# Mutating a helical minibinder against a Streptomyces DNA-binding protein

The starting design was a 76-residue minibinder with two helices, modelled against a sigma factor-like helix-turn-helix DNA-binding protein from Streptomyces, or possibly one domain of it.

Target sequence: MTAPETDPIAELSGHIEATLAALAAMPDAIARERAARRLVDEVIPNATRRLAAVRREVVVGLRDERYKLREIGEMLGLSVSRVNQIARGNK

Starting binder: MSEEERRRLERAYLRALFEIALDFIDFYEDLIDALEEAAGGSPSEPERRNIEALAASLREFIRLADRLERRIERLA

Computed backbone of the complex, before any changes:
């Protein structure tokens, strides 16, 4: 039974908070700026793209199983307009 | 929603979280390597504490990646 396992989203969020704290504590300001820029320009946008791709895959798969956009919105907690944007690949 | 659809969705989200954890691991490894190189093997006390904190965070992301991988395998 895996139901009592730690919520991976909450765990990831806590680790990101720890990352921000560790960067803020860096004594070398240039190194801190370089690390922050890599987070902003590479790591965070990559994470955003990975989650957006999964969200589109989910919406497309539900449409393939003949769920209506309204039903998909109810399942995912999203508006019909937002479900349509996701299905079309818009961010 | 059917049980098969629920598992497919869960697997897809876990896979994305796993890849995100790997991206953070790469970030931490590169950062720690750069800090150790800059210190030339003689870090100051604040530098050492910072490197240790980053290494602890790296270990947490490795544990997260391992757990996510095992969960994905159980859903396969």

Binder helix 1 ran along the target's helices, placing L9 on target V58, I20 among target L12, A47 and L51, and F27 among target L23, A35, R38, L39 and V43. Helix 2 laid F61 and L64 over the region around target L12. Salt bridges joined binder D23 and D30 to target R50 and R38, and the arginines late in helix 2 to target E5 and E11.

All structures and binding effects here came from computation, and none was measured. Each variant was built on the best design so far and compared with it. Mutations always refer to binder residues.

## 1. F27→K

With F27→K, the predicted complex seemed far more loosely bound. The helix 1 phenylalanine had sat among target L23, A35, R38, L39 and V43, and the lysine variant could not be placed reliably. A positive charge probably suited neither these greasy side chains nor the neighbouring arginine. F27 stayed.

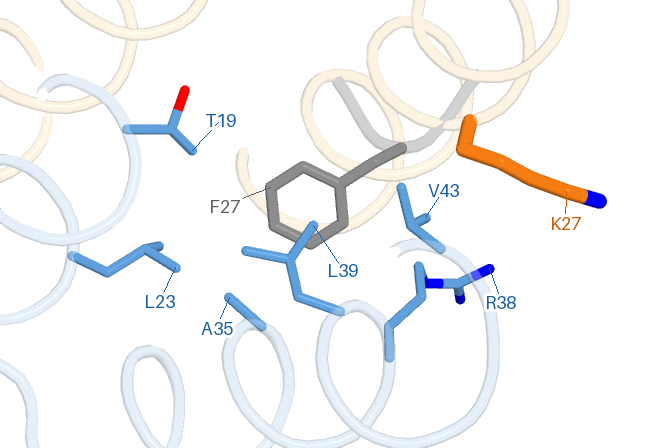
F27→K near target L23, A35, R38, L39 and V43, with the old side chain gray, the new one orange and target residues blue. Dashes in these pictures mark polar contacts in a single prediction; only those that persist from model to model count as bonds in the text.

## 2. L64→F

The predicted consequence of L64→F was much stronger binding. On helix 2, leucine had touched target E11 and L12, and phenylalanine also reached H15. The broad ring probably covered this surface better, even though binder E60 lost its packing with H15 and binder L68 with target P8. This became the best design so far.

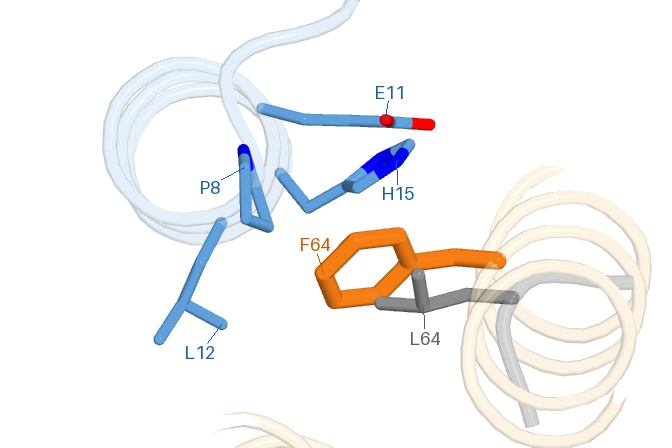
L64→F beside target P8, E11, L12 and H15.

## 3. E60→G

The E60→G variant was judged equivalent in predicted binding. This helix 2 position only grazed target H15 with either residue, so removing the side chain apparently cost little. The mutation was not kept.

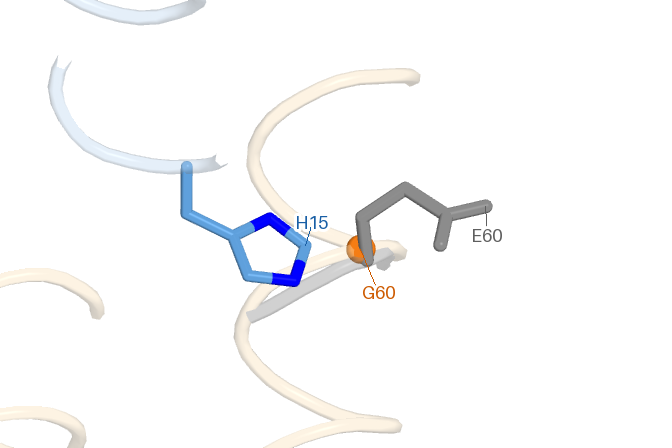
E60→G beside target H15.

## 4. L17→I + L35→A

With L17→I + L35→A on helix 1, affinity was expected to hold steady. Isoleucine met target P8 and I9 as leucine had, while alanine gave up the contact with target M26. Binder F27 picked up target T19, but binder L31 and R71 lost their packing on target A35 and P8, respectively. The L35 contact looked dispensable in this combination, and neither mutation was kept.

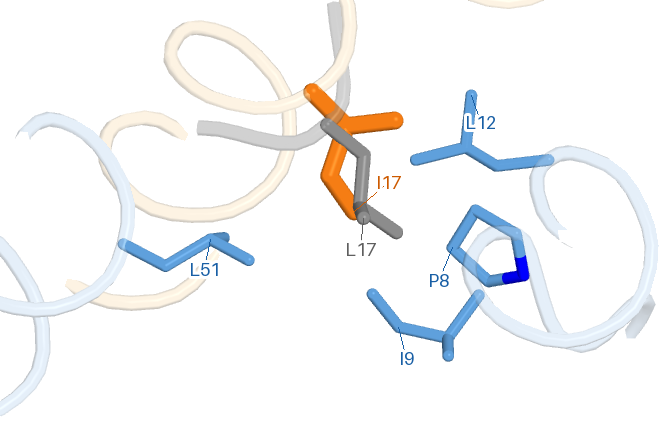
L17→I near target P8, I9, L12 and L51.

## 5. F27→S + R71→N

With F27→S + R71→N, the modelled complex seemed much more loosely bound. No dependable binding arrangement emerged. Serine removed the ring from the patch around target L39, and asparagine replaced a helix 2 arginine that had touched target P8 and hydrogen-bonded to the target T6 backbone. The lysine result made position 27 a suspect, but the two effects could not be separated. Both were dropped.

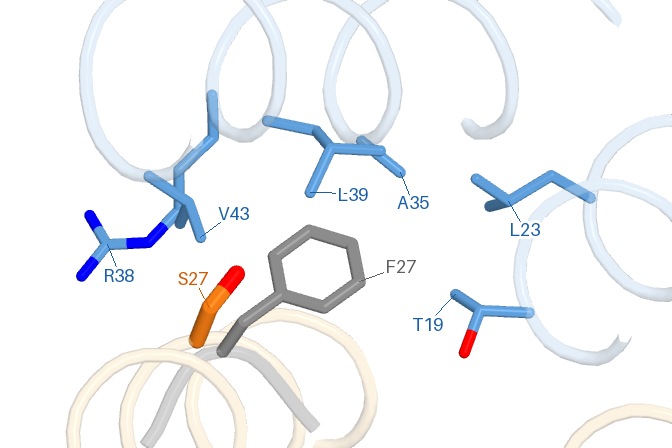
F27→S near target L23, A35, R38, L39 and V43.

## 6. M1→S + F27→Y

The computed consequence of M1→S + F27→Y was preserved binding. Tyrosine kept the contacts with target A35, R38, L39 and V43, lost L23, and added a hydrogen bond to the A35 backbone. At the N-terminus, serine let go of target M75, and binder L31 also lost target M26. Alongside lysine and serine at 27, this suggested that the aromatic ring was what mattered there. The pair was not adopted.

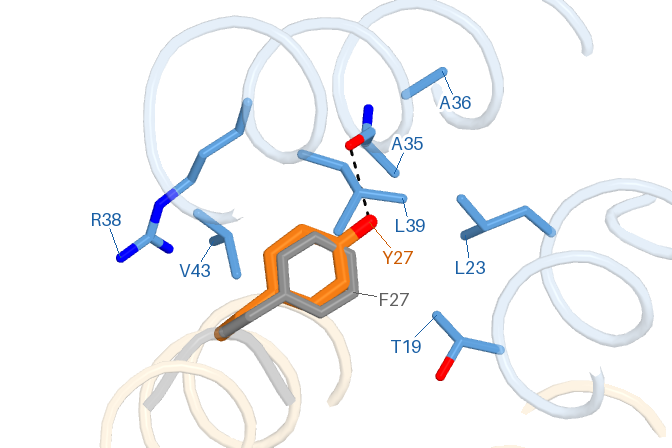
F27→Y near target L23, A35, R38, L39 and V43.

## 7. I20→M

The I20→M variant was judged far worse in predicted binding. From the middle of helix 1, isoleucine had nestled among target L12, A47, R50 and L51, whereas methionine left the binder's placement uncertain. Both are hydrophobic, so the site probably needed the compact, branched shape. I20 stayed.

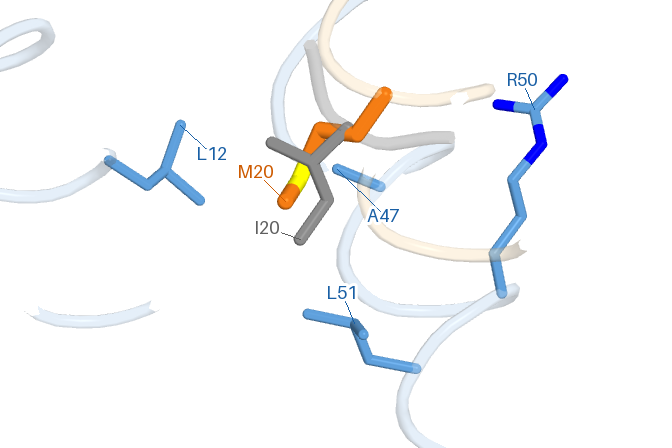
I20→M among target L12, A47, R50 and L51.

## 8. M1→V + R71→W

For a binder carrying M1→V + R71→W, the predicted affinity held steady. Valine touched target Y67 in place of M75. Tryptophan still lay against target P8 but lacked arginine's hydrogen bond to the target T6 backbone, so that bond seemed nonessential here. Neither mutation went forward.

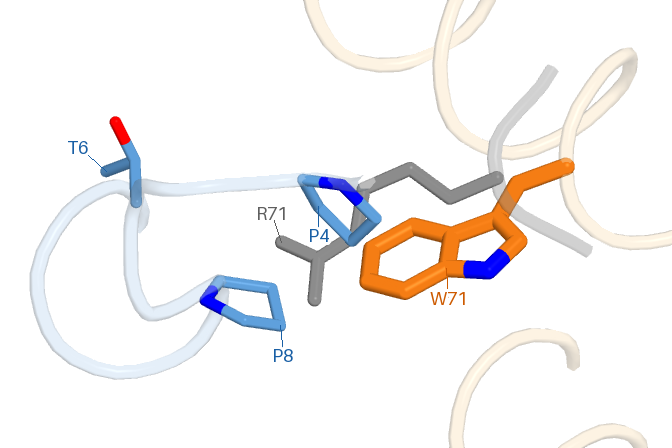
R71→W near target P4, T6 and P8.

## 9. L9→K + Y28→S

With L9→K + Y28→S, the predicted complex seemed far looser. Both sat on helix 1. Leucine had packed against target V58 and L76, while lysine merely brushed target G61. Serine hardly reached target T19, losing tyrosine's packing and hydrogen bond. New helix 2 contacts with target A22 and L12 did not compensate, and binder R71 lost target P8. Either mutation, or both, could have been responsible, and both were discarded.

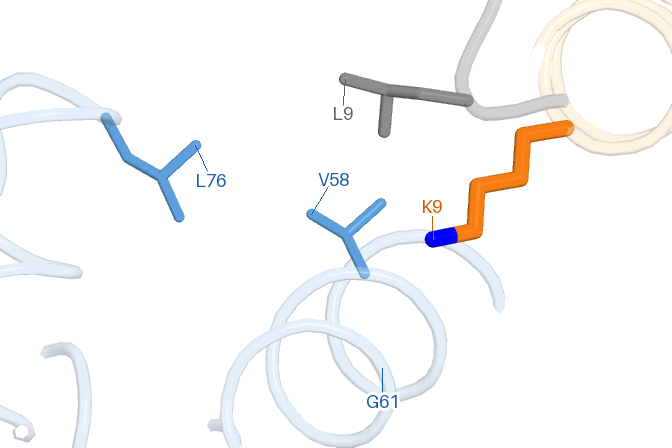
L9→K near target V58, G61 and L76.

## 10. Y28→W

The modelled consequence of Y28→W was weakened binding. Tryptophan kept both the packing and the hydrogen bond with target T19. However, binder F27 lost target L23 and binder D30 lost its packing on target R38, while helix 2 gained contacts with target A22 and L12. The larger ring may have nudged helix 1 out of its best position. Y28 stayed.

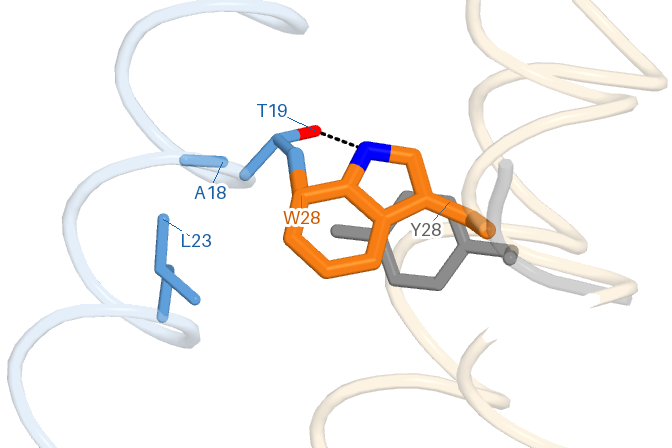
Y28→W near target A18, T19 and L23.

## 11. A12→V + F61→W

The A12→V + F61→W variant was judged better in predicted binding. On helix 1, alanine had only skimmed target V54 and V58, while valine rested on target E57. On helix 2, phenylalanine had touched target H15, whereas tryptophan covered L12, H15 and I16 and hydrogen-bonded to T19. An indole offers both a wide face and an NH donor, which plausibly suited that spot, but neither mutation was tested alone. Both entered the best design so far.

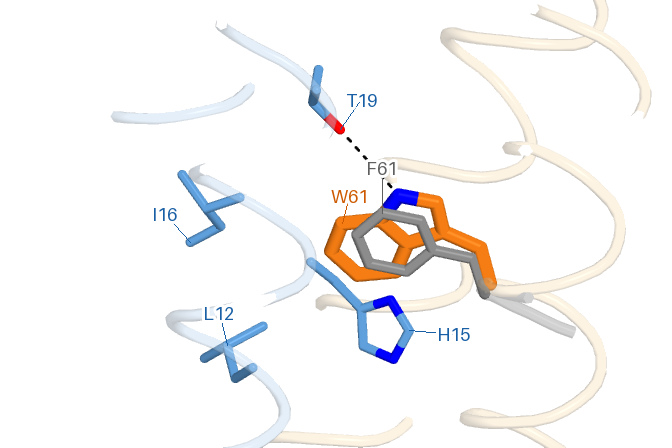
F61→W against target L12, H15, I16 and T19.

## 12. A38→Q

With A38→Q, affinity was expected to stay about level. Near the end of helix 1, alanine had made no lasting contact, and glutamine reached a hydrogen bond with target D28. A peripheral bond that competes with water may be worth little. The mutation was left out.

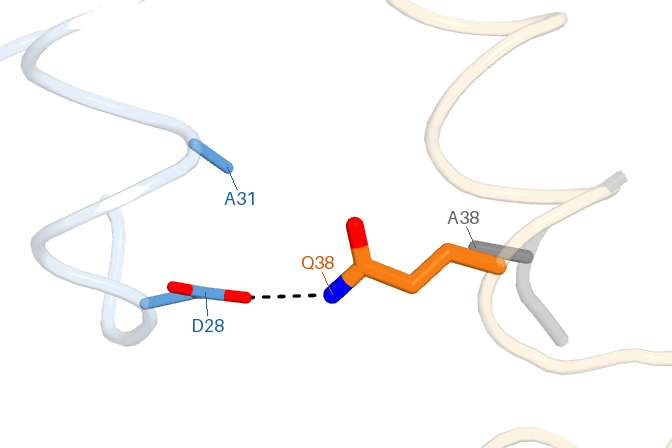
A38→Q near target D28 and A31.

## 13. E19→K

With E19→K, the modelled complex seemed just as tightly bound. Both helix 1 side chains lay against target R50, although lysine brought a like charge close to it, and binder Y13 lost target I9. The retained packing may have mattered more than the charge. E19 stayed.

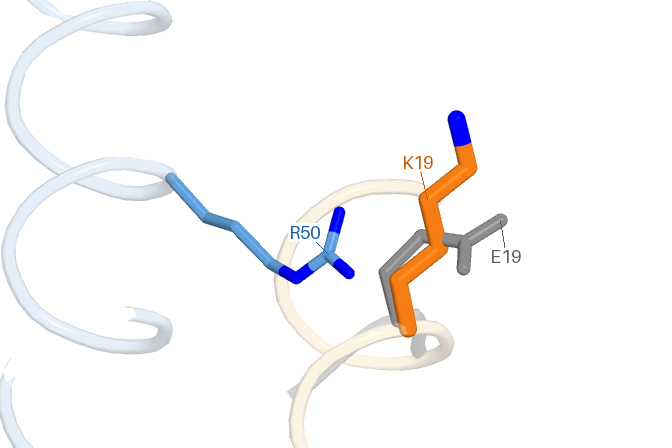
E19→K beside target R50.

## 14. L31→M

The predicted consequence of L31→M was preserved binding. Leucine had contacted target M26 and A35, and methionine kept M26 while trading A35 for L23. This helix 1 position apparently accepted either hydrophobic shape. The mutation was not kept.

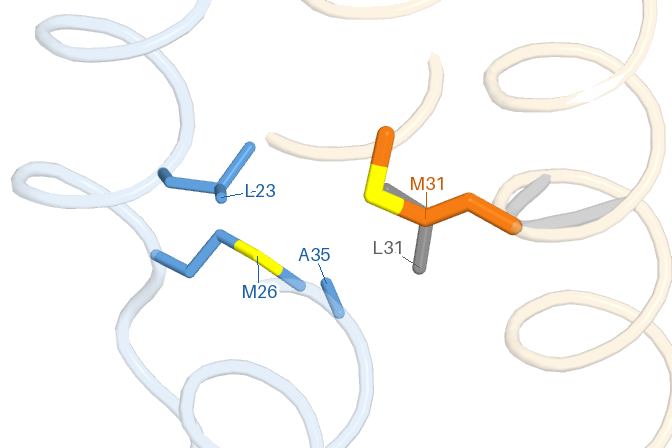
L31→M near target L23, M26 and A35.

## 15. F64→P + R71→I

The F64→P + R71→I variant was judged much worse in predicted binding. The model gave no trustworthy placement. Proline removed the ring from target E11, L12 and H15 and probably disrupted helix 2, since it lacks a backbone NH. Isoleucine could not form R71's salt bridge with target E5. Proline was the likelier cause, given that position 71 had tolerated tryptophan, but it was not isolated. Both were rejected.

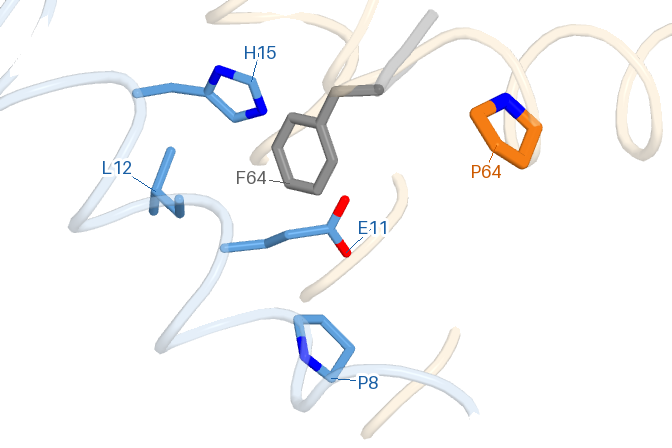
F64→P laid onto the earlier design's pose, near target P8, E11, L12 and H15.

## 16. Y28→Q

For a binder carrying Y28→Q, the computed affinity held steady. Glutamine preserved the packing and hydrogen bond with target T19, so an aromatic ring seemed unnecessary here. Binder N50 and L54 gained contacts with target A22 and binder V12 with target V54, while binder L14 lost target P8. Y28 was retained.

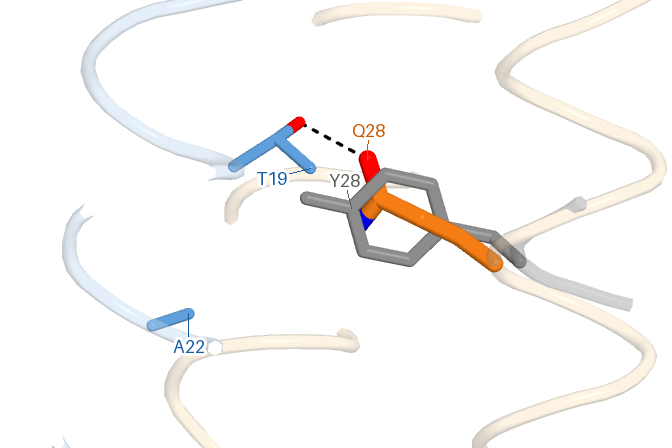
Y28→Q near target T19 and A22.

## 17. D23→N

With D23→N, the predicted complex seemed about as tightly bound. The helix 1 aspartate had formed a salt bridge with target R50, while asparagine only brushed target E42, V43 and N46. The bridge evidently contributed little, perhaps because it was exposed to solvent. D23 stayed.

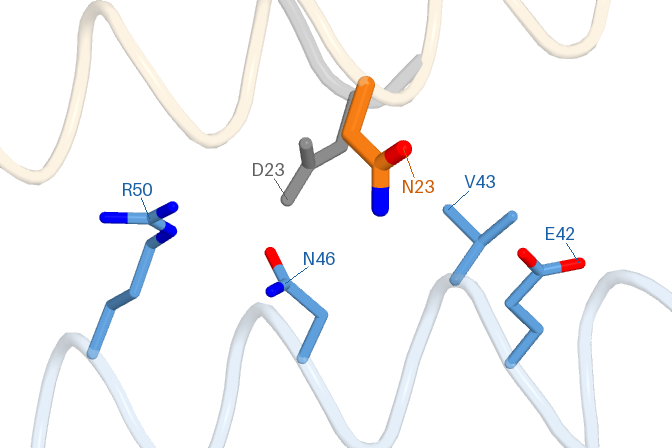
D23→N near target E42, V43, N46 and R50.

## 18. E5→L

The computed consequence of E5→L was strengthened binding. At the start of helix 1, glutamate had sat close to the like charge of target E65. Leucine packed against target G61, L62 and E65, probably replacing repulsion with useful nonpolar contact. Binder S2 also gained hydrogen bonds to target E65 and binder V12 reached target V54, though binder Y13 lost target I9. This became the best design so far.

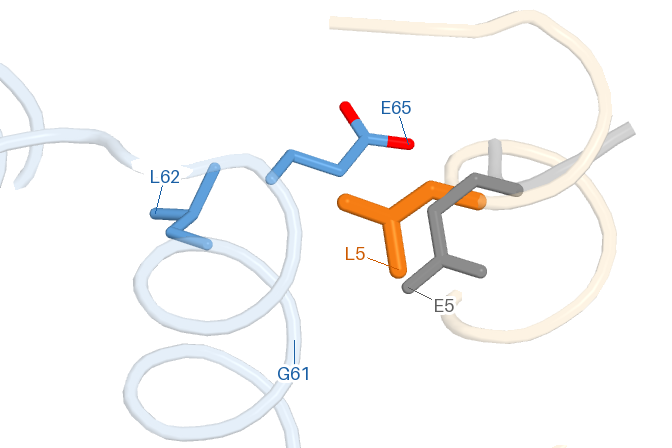
E5→L against target G61, L62 and E65.

## 19. Y28→F

The Y28→F variant was judged equivalent in predicted binding. Phenylalanine kept the packing on target T19 without the hydrogen bond. Together with the earlier substitutions, this suggested that position 28 needed to reach T19 without tryptophan's bulk, and that the bond was optional. The mutation was not kept.

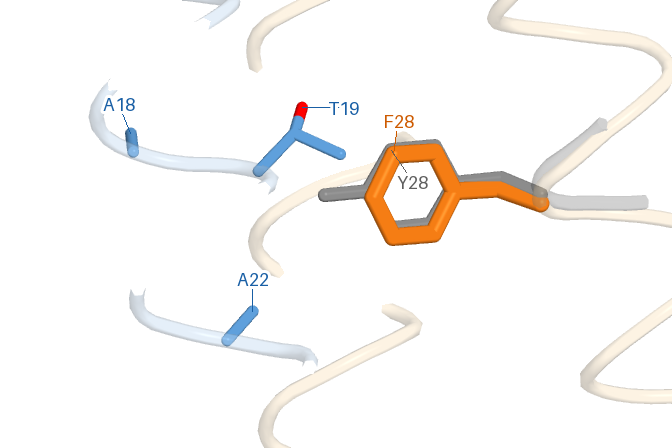
Y28→F near target A18, T19 and A22.

## The final design and what the target wants

The best design overall was variant 18, carrying E5→L + A12→V + F61→W + L64→F. It was predicted to bind far better than the start, with a confidently modelled interface.

Final binder: MSEELRRRLERVYLRALFEIALDFIDFYEDLIDALEEAAGGSPSEPERRNIEALAASLREWIRFADRLERRIERLA

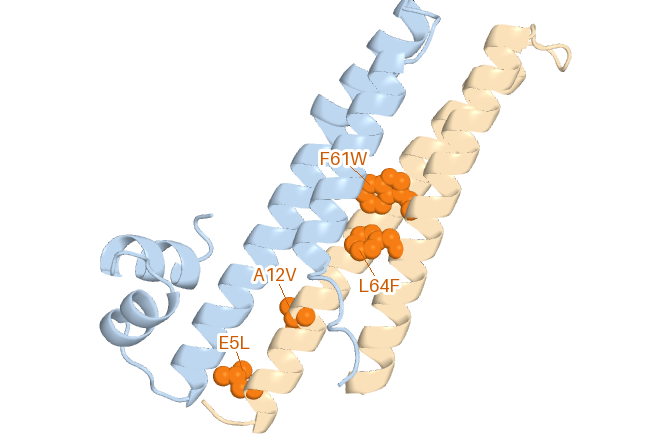
The final complex, with the target pale blue, the binder pale orange and side chains that differ from the start shown as orange spheres.

The predictions favored a well-fitted hydrophobic interface. On binder helix 1, that meant isoleucine at 20 among target L12, A47 and L51, an aromatic ring at 27 near target L39 and V43, and leucine at 5 by target L62 and E65. Position 28 accepted tyrosine, phenylalanine or glutamine against target T19. On helix 2, they favored large aromatics over target L12 and H15: phenylalanine at 64, and tryptophan at 61, which was tested only together with valine at 12.

They disfavored methionine at 20, lysine at 27, tryptophan at 28 and glutamate at 5. Lysine at 9, serine at 27 or 28, and proline at 64 also looked risky, although each was seen only in a pair. Polar changes at binder positions 19, 23, 38 and 60 made little predicted difference, so the models favored getting the packing right before tuning the salt bridges and hydrogen bonds around it.